# Mutating a nanobody against a putative tRNA methyltransferase

The target is a putative tRNA (cytidine(34)-2'-O)-methyltransferase, or possibly one domain of it: MALHVVLFQPEIPANTGNIARTCAATNTALHLIRPLGFSTDDKMLRRAGLDYWEFVNIHYYDSLDHFFQQNQNGDFYYITKFGKRYYTSYDFSDPSKEIFFIFGRETTGLPKELLAENEDRCLRIPMTENVRALNLSNTAAILVYEALRQQSFHGLS

The starting nanobody is: QVKLEESGGGLVQAGGSLRLSCAASGRIFRIYSMGWFRQTPGKERELVAAIYLDDGSTHYADSVKGRFTISRDNAKSTVYLQMNSLKPEDTAVYYCAARRRYRPPGYWGPGTQVTVSS

This is the structural model for those sequences.
């Protein structure tokens, strides 16, 4: 079983740090597509509260195209408020699949062309009109744990 | 709707060179990048080199940097992999692959065997 969280050009180090903690707790791989809005120097990571970085299998990419070239066999899902389907609409229960949840920049989200090319795999988290969006780290945790729920939390206690 | 045909594989002694070619035909205007993957028995395919057809920029696996060069013809329908200073660990089936933008590789050739004897 392999779950993957992909952050496209993440901007806010505290969000990435909280996501890294979730990934460490769930044995989830973390993929970061450059440019990052923060330094990955050990000192700067510790200042940002990113204590779990060393426990996470972290991969870096120079572009979305580099990421797709490297991950030819993945099942990719794009988390966006523009998605036509709820995040619960797909089957994440097969432990032999490499499942990738892809999240955009905190300010501008994912590129429009990427979403247009992958409309059937764009998922949203339903919410009231009172807020424009959830914090990136919350959205990542929701997706990881929905997949884990479908897999009956295999390998976790 | 896109067909890829590799050629140029074979047997070569360590330290030697080979040049692989991959010809693309069909609806090639949809192709954003082409590249080479290799696979040894019991292992997953690994990326060797890629070239972007719009600007010619390239990417190489660390294991082949400085030894292999990917290039293309002017019509952007044929991609070449020049393999120099070959080592026994380069022995594999080499696959040409092509992809549309924002997608993993969707078009694959049948593969060509490269064997490097020690």
């Amino acid at each position: 079983m392999a779950l993957h969280v992909v952050l496209f050009q993440p901007e806010i180090p505290a969000n990435t740090g909280n996501i890294a903690r979730t990934c460490a707790a769930t044995n989830t791989a973390l993929h970061l597509i450059r440019p990052l809005g923060f330094s990955t120097d050990d000192k700067m990571l510790r200042r940002a509260g990113l204590d779990y970085w060393e426990f996470v299998n972290i991969h870096y990419y120079d572009s979305l195209d580099h990421f797709f070239q490297q991950n030819q066999n993945g099942d990719f899902y794009y988390i966006t408020k523009f998605g036509k389907r709820y995040y619960t609409s797909y089957d994440f229960s097969d432990p032999s699949k490499e499942i990738f949840f892809i999240f955009g920049r905190e300010t501008t989200g994912l590129p429009k062309e990427l979403l247009a090319e992958n409309e059937d795999r764009c998922l949203r988290i339903p919410m009231t009109e009172n807020v424009r969006a959830l914090n990136l780290s919350n959205t990542a945790a929701i997706l990881v744990y929905e997949a884990l729920r479908q897999q009956s939390f295999h390998g976790l206690s | 709707q896109v067909k890829l045909e590799e050629s140029g594989g074979g047997l070569v002694q360590a330290g030697g060179s080979l040049r692989l070619s991959c010809a693309a035909s069909g609806r090639i205007f949809r192709i954003y990048s082409m590249g080479w993957f290799r696979q040894t028995p019991g292992k997953e395919r690994e990326l060797v080199a890629a070239i972007y057809l719009d600007d010619g920029s390239t990417h190489y696996a660390d294991s082949v940097k400085g030894r292999f060069t990917i290039s293309r013809d002017n019509a952007k329908s044929t991609v070449y992999l020049q393999m120099n200073s070959l080592k026994p660990e380069d022995t594999a089936v080499y696959y040409c692959a092509a992809r549309r933008r924002y997608r993993p590789p969707g078009y694959w050739g049948p593969g060509t065997q490269v064997t490097v004897s020690s």

Residues are numbered sequentially along each chain, without an antibody numbering scheme. All structures and outcomes here are computed, and none has been measured.

The site spans two helical stretches of the target, around Leu64–Gln70 and Glu113–Asn118, plus nearby Gln72 and Phe76. It mixes acidic, amide and hydrophobic side chains. The nanobody meets it with all three binding loops (CDR1, CDR2 and CDR3) and part of its framework. Every mutation is in the nanobody, and each trial modifies the incumbent, the best design so far.

## Trial 1: Arg99→Tyr, Arg100→Tyr, Tyr102→Trp, Pro105→Leu

Predicted binding is reduced. In the incumbent's CDR3, Arg99 and Arg100 form salt bridges with the target's Asp65 and Glu117, which neutral tyrosines cannot do. Tyr102 lies against the target's Leu64, Glu113 and Leu114, and Pro105 against its Gln72. The variant cannot be placed reliably, so the cause is unresolved.

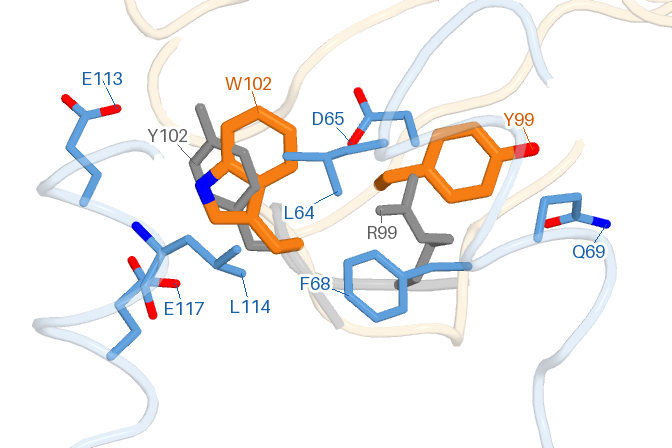
Tyr102→Trp and Arg99→Tyr near target Leu64, Asp65 and Leu114, with old side chains gray, new ones orange and target residues blue. Only one of the repeated predictions is pictured each time, with dashes for its possible hydrogen bonds; the discussion ignores those that don't recur across predictions.

## Trial 2: Pro104→Phe

This mutation is computed to be unfavorable. Pro104 in CDR3 nestles against the target's Phe68, Gln72 and Phe76. Phenylalanine might seem a natural partner for those rings, but no dependable pose emerges. The spot may need proline's compactness or its restraint on the backbone.

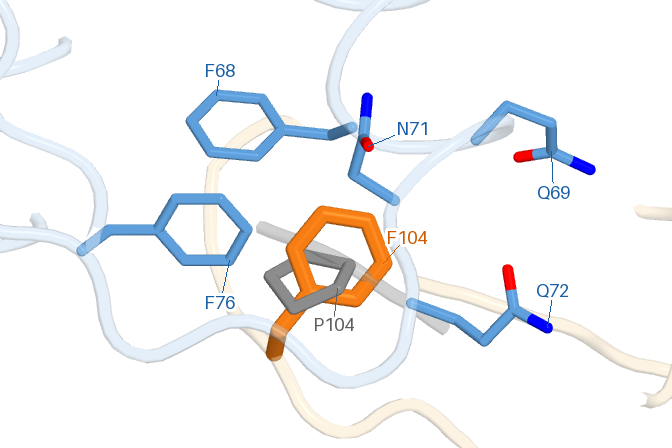
Pro104→Phe laid onto the earlier design's pose, near target Phe68, Gln72 and Phe76.

## Trial 3: Pro104→Tyr, Pro105→Val

The pair comes out behind in the prediction, with an uncertain pose. Both prolines touch the target's Gln72, and replacing them probably loosens CDR3. The result echoes the previous aromatic at 104, although valine's share is unknown.

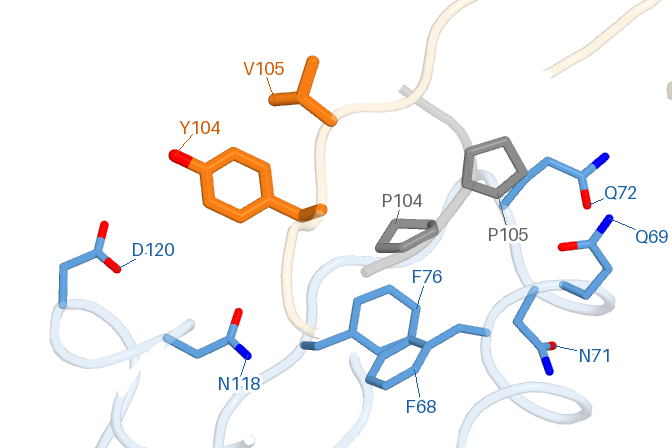
Pro104→Tyr and Pro105→Val laid onto the earlier design's pose, near target Phe68, Gln72 and Phe76.

## Trial 4: Arg103→Lys

Predicted binding is improved. Arg103 in CDR3 makes a salt bridge with the target's Glu117 and hydrogen-bonds to its backbone. Lysine keeps the backbone bond, packs against Glu117 in place of the bridge, and adds a hydrogen bond to the target's Asn118. Its slimmer tip may fit this helix better. Lys103 is carried forward.

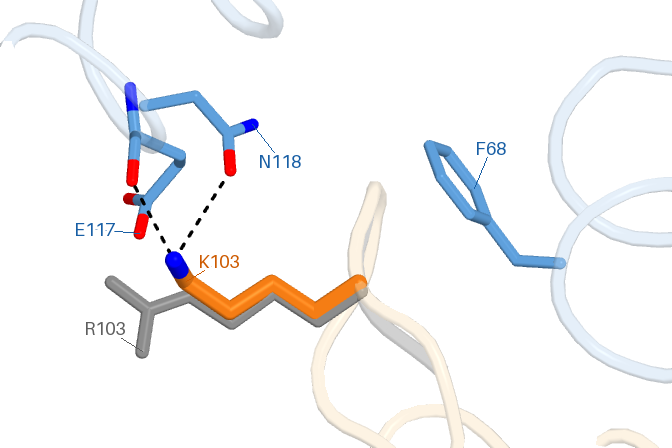
Arg103→Lys beside target Glu117 and Asn118.

## Trial 5: Arg30→Ile, Tyr102→Leu, Lys103→Ser, Pro105→Glu

The model predicts a large loss and cannot settle on a pose. Arg30 in CDR1 has no stable contact to lose. In CDR3, leucine removes the ring lying on the target's Leu64 and Leu114, serine is probably too short to replace lysine at its Glu117, and glutamate brings negative charge toward an acidic site. Any of these could contribute.

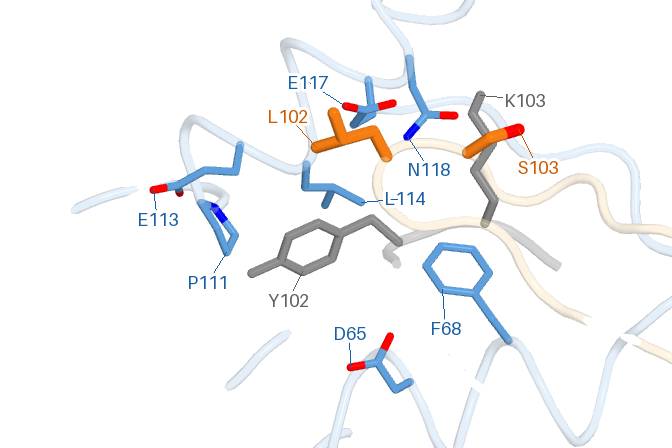
Tyr102→Leu and Lys103→Ser laid onto the earlier design's pose, near target Leu114, Glu117 and Asn118.

## Trial 6: Arg99→Asp, Tyr102→Phe

This variant is far less likely to bind, by the model, and its placement is unreliable. Aspartate puts a negative charge where Arg99 pairs with the target's Asp65, so repulsion is plausible. Phenylalanine removes only a hydroxyl from 102, but its effect cannot be separated here.

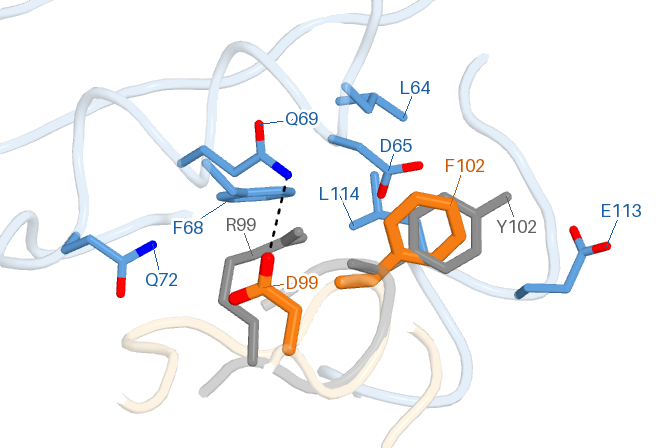
Tyr102→Phe and Arg99→Asp near target Leu64, Asp65 and Gln69.

## Trial 7: Tyr32→Phe, Tyr52→Phe

The result is a predicted gain. These CDR1 and CDR2 rings pack on the target's Asp65 both before and after. Phe52 also reaches the target's His66, and the nanobody's Tyr102 picks up target Phe68. Neither hydroxyl makes a hydrogen bond to the target in the incumbent, so removing them may spare the cost of burying unpaired polar groups. Both mutations are kept.

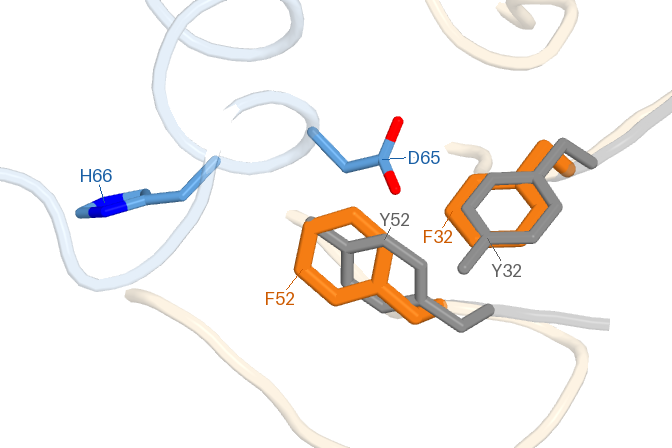
Tyr52→Phe and Tyr32→Phe beside target Asp65 and His66.

## Trial 8: Ser33→Pro, Arg101→Met, Tyr102→His, Pro104→Glu

Predicted binding is sharply reduced, and no trustworthy pose remains. The mutations remove the CDR1 hydroxyl that bonds to the target's Gln69 and the CDR3 charge at 101 that pairs with its Asp65. They also make 102 and 104 more polar, which probably suits their hydrophobic neighbors poorly.

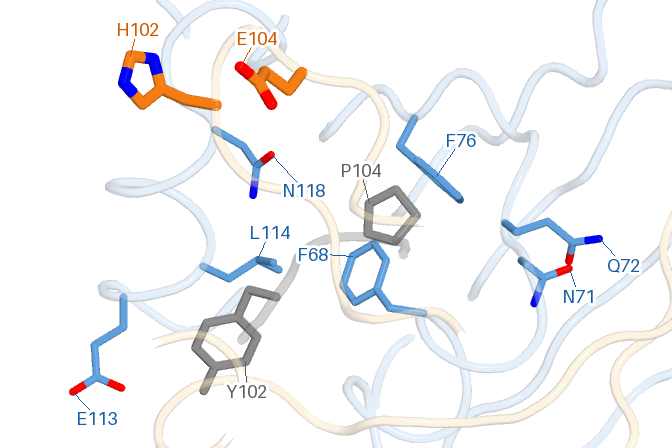
Tyr102→His and Pro104→Glu laid onto the earlier design's pose, near target Phe68, Phe76 and Leu114.

## Trial 9: Ser33→Thr, Arg99→Ile, Tyr102→Leu, Pro105→Arg

This set comes out far behind in the prediction. Threonine adds bulk beside the target's Gln69, isoleucine cannot form a salt bridge with its Asp65, leucine drops the ring at 102, and arginine replaces a proline touching target Gln72. Without a credible pose, these remain only candidate causes.

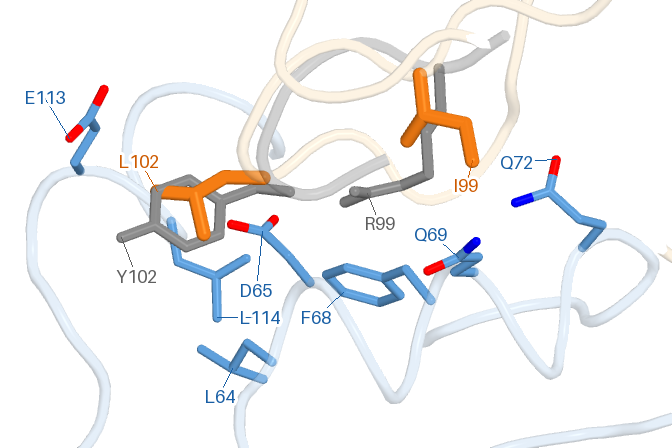
Tyr102→Leu and Arg99→Ile near target Leu64, Asp65 and Gln69.

## Trial 10: Phe52→Tyr, Asp54→Glu, Tyr102→Leu, Pro105→Gln

The combination is computed to be strongly unfavorable, and its position on the target is unclear. It restores the hydroxyl near target Asp65 and His66, lengthens a CDR2 residue with no lasting contact, and removes a CDR3 proline. Leu102 recurs in large predicted losses, suggesting that a ring matters there, though it is never tested alone.

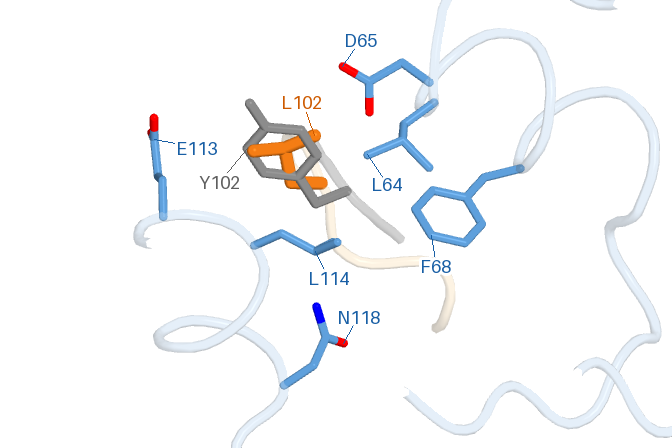
Tyr102→Leu near target Leu64, Phe68 and Leu114.

## Trial 11: Phe29→Ser, Arg99→Phe, Tyr102→Phe, Pro105→Asn

Predicted binding is greatly improved. Phe99 gives up the salt bridge to the target's Asp65 and packs on its Gln69 and Gln72, whose flat amides can lie against a ring. Phe102 keeps target Leu64, Glu113 and Leu114, trades Phe68 for Pro111, and bonds through its backbone to Asp65 and Asn118. Neither Ser29 in CDR1 nor Asn105 holds a steady contact.

Elsewhere, the nanobody's Arg30, Glu44 and His59 gain contacts with target Glu117, Asn73 and Asp62, respectively. Its Arg45, Ala50 and Arg101 lose theirs with target Gln72, Gln69 and Asp65. No single mutation can take the credit, but Phe102's presence here points toward Asp99 as the problem in trial 6. All four mutations are carried forward.

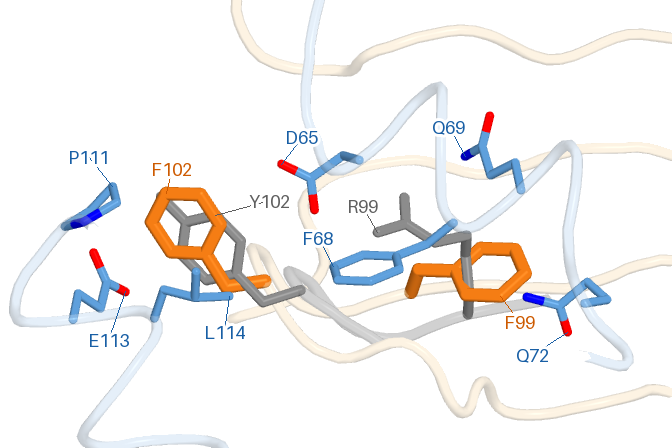
Tyr102→Phe and Arg99→Phe near target Gln69, Gln72, Pro111 and Leu114.

## Trial 12: Arg30→Ile, Phe52→Tyr, Asp54→Ser, Phe99→Arg

A large predicted loss follows. Arg99 regains its salt bridge with target Asp65 but loses the packing on Gln69 and Gln72, while Ile30 forfeits the bridge to target Glu117. Tyr52 hydrogen-bonds to the backbone of target His66 but no longer packs on it or Gln69. Position 54 stays out of contact. The new polar bonds apparently do not repay what is lost.

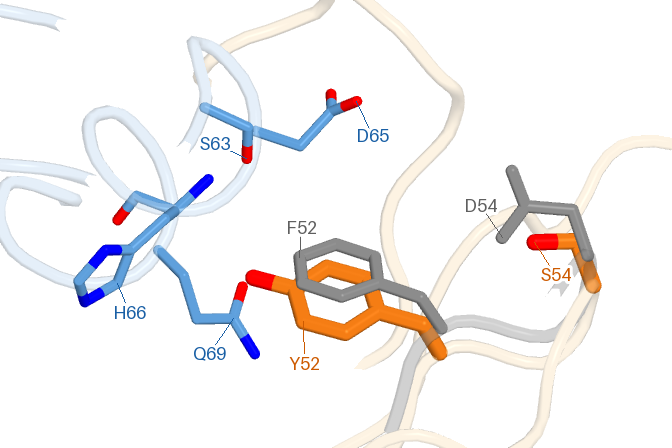
Phe52→Tyr and Asp54→Ser, with target Ser63, Asp65, His66 and Gln69.

## Trial 13: Arg101→Tyr

The model makes this variant much less likely to bind. Arg101 only grazes the target's Asp65, Glu113 and Glu117. Tyrosine packs on Asp65, but the nanobody's Leu47, Phe52 and His59 lose contacts with target Gln70, Asp65 and Asp62, respectively. Arginine may supply useful charge near these acids without a fixed salt bridge, or the ring may displace its neighbors.

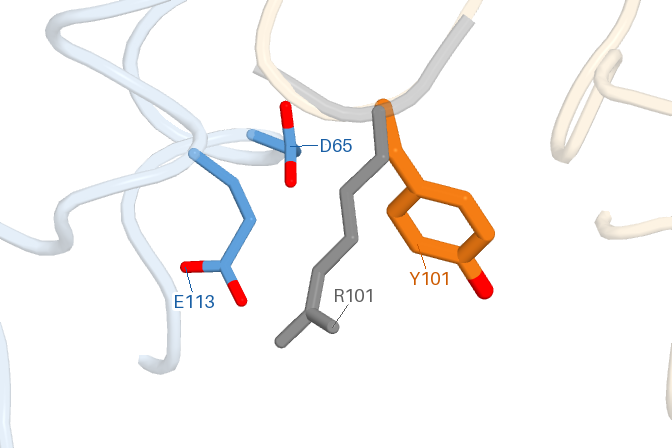
Arg101→Tyr near target Asp65 and Glu113.

## Trial 14: Arg30→Ile, Phe32→Tyr, Phe52→Tyr, Phe99→Arg

These mutations fall far behind in the prediction. Tyr32 still packs on target Asp65, Tyr52 trades packing on target His66 and Gln69 for a hydrogen bond to Ser63, and Arg99 leaves target Gln69 and Gln72 for Asp65 and Phe68. Ile30 loses target Glu117, though Lys103 gains a salt bridge there. As in trial 12, added polar bonds accompany a large predicted loss.

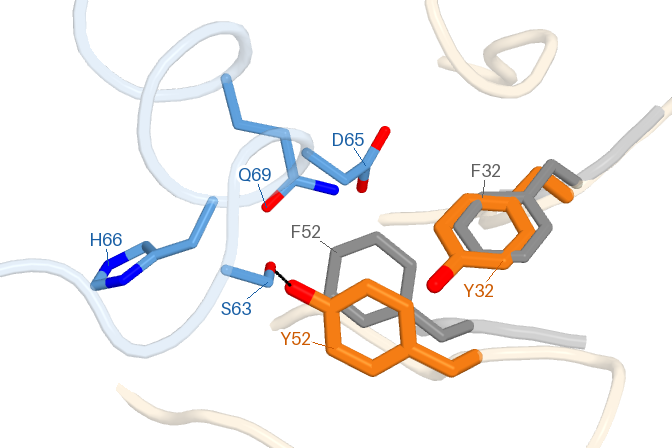
Phe52→Tyr and Phe32→Tyr near target Ser63, Asp65 and His66.

## Trial 15: Ile31→Val, Asn105→Gln

Predicted binding is essentially unchanged. Neither the CDR1 nor the CDR3 position contacts the target consistently, before or after, which may explain why these conservative swaps matter little. The incumbent stays.

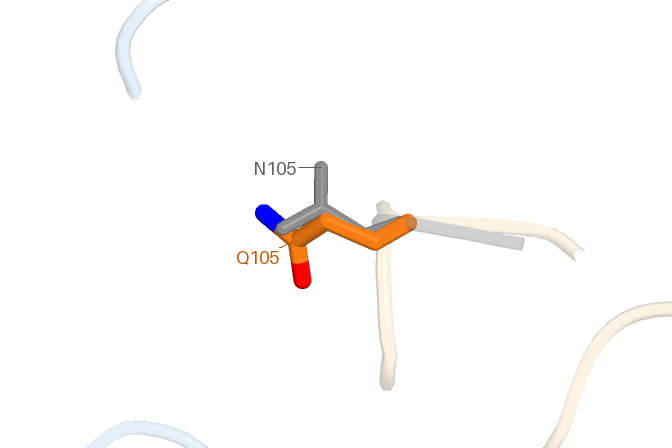
Asn105→Gln, with no target residue close enough to be drawn.

## The final design

The best design comes from trial 11 and carries Phe29→Ser, Tyr32→Phe, Tyr52→Phe, Arg99→Phe, Tyr102→Phe, Arg103→Lys and Pro105→Asn. Its predicted binding is far better than the start's, and its interface is modelled with confidence.

Its sequence is: QVKLEESGGGLVQAGGSLRLSCAASGRISRIFSMGWFRQTPGKERELVAAIFLDDGSTHYADSVKGRFTISRDNAKSTVYLQMNSLKPEDTAVYYCAAFRRFKPNGYWGPGTQVTVSS

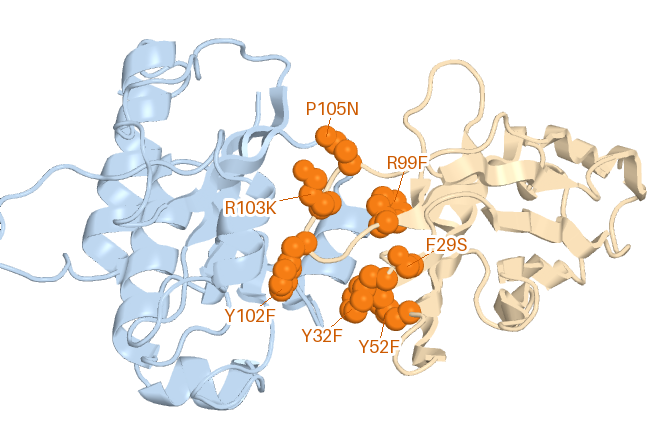
The whole final complex, with the target pale blue, the nanobody pale orange and side chains that differ from the start as orange spheres.

## What this target wants

The predictions favor phenylalanines at nanobody positions 32, 52 and 99, covering the target from Asp65 to Gln72, and at 102, against its Leu64 and Leu114. These preferences all come from grouped mutations. Single mutations support lysine over arginine at 103, proline over phenylalanine at 104, and arginine over tyrosine at 101. In the final model, the nanobody's Arg30 and Arg100 pair with target Glu117, Ser33 bonds to target Gln69, and framework residues support the contact around target Gln69–Asn73.

The predictions argue against aromatic bulk at 104 and, less directly, against acidic residues at 99 or 104, leucine at 102, and restoring Tyr52 together with Arg99. Positions 31 and 105 appear to tolerate conservative change in the final design.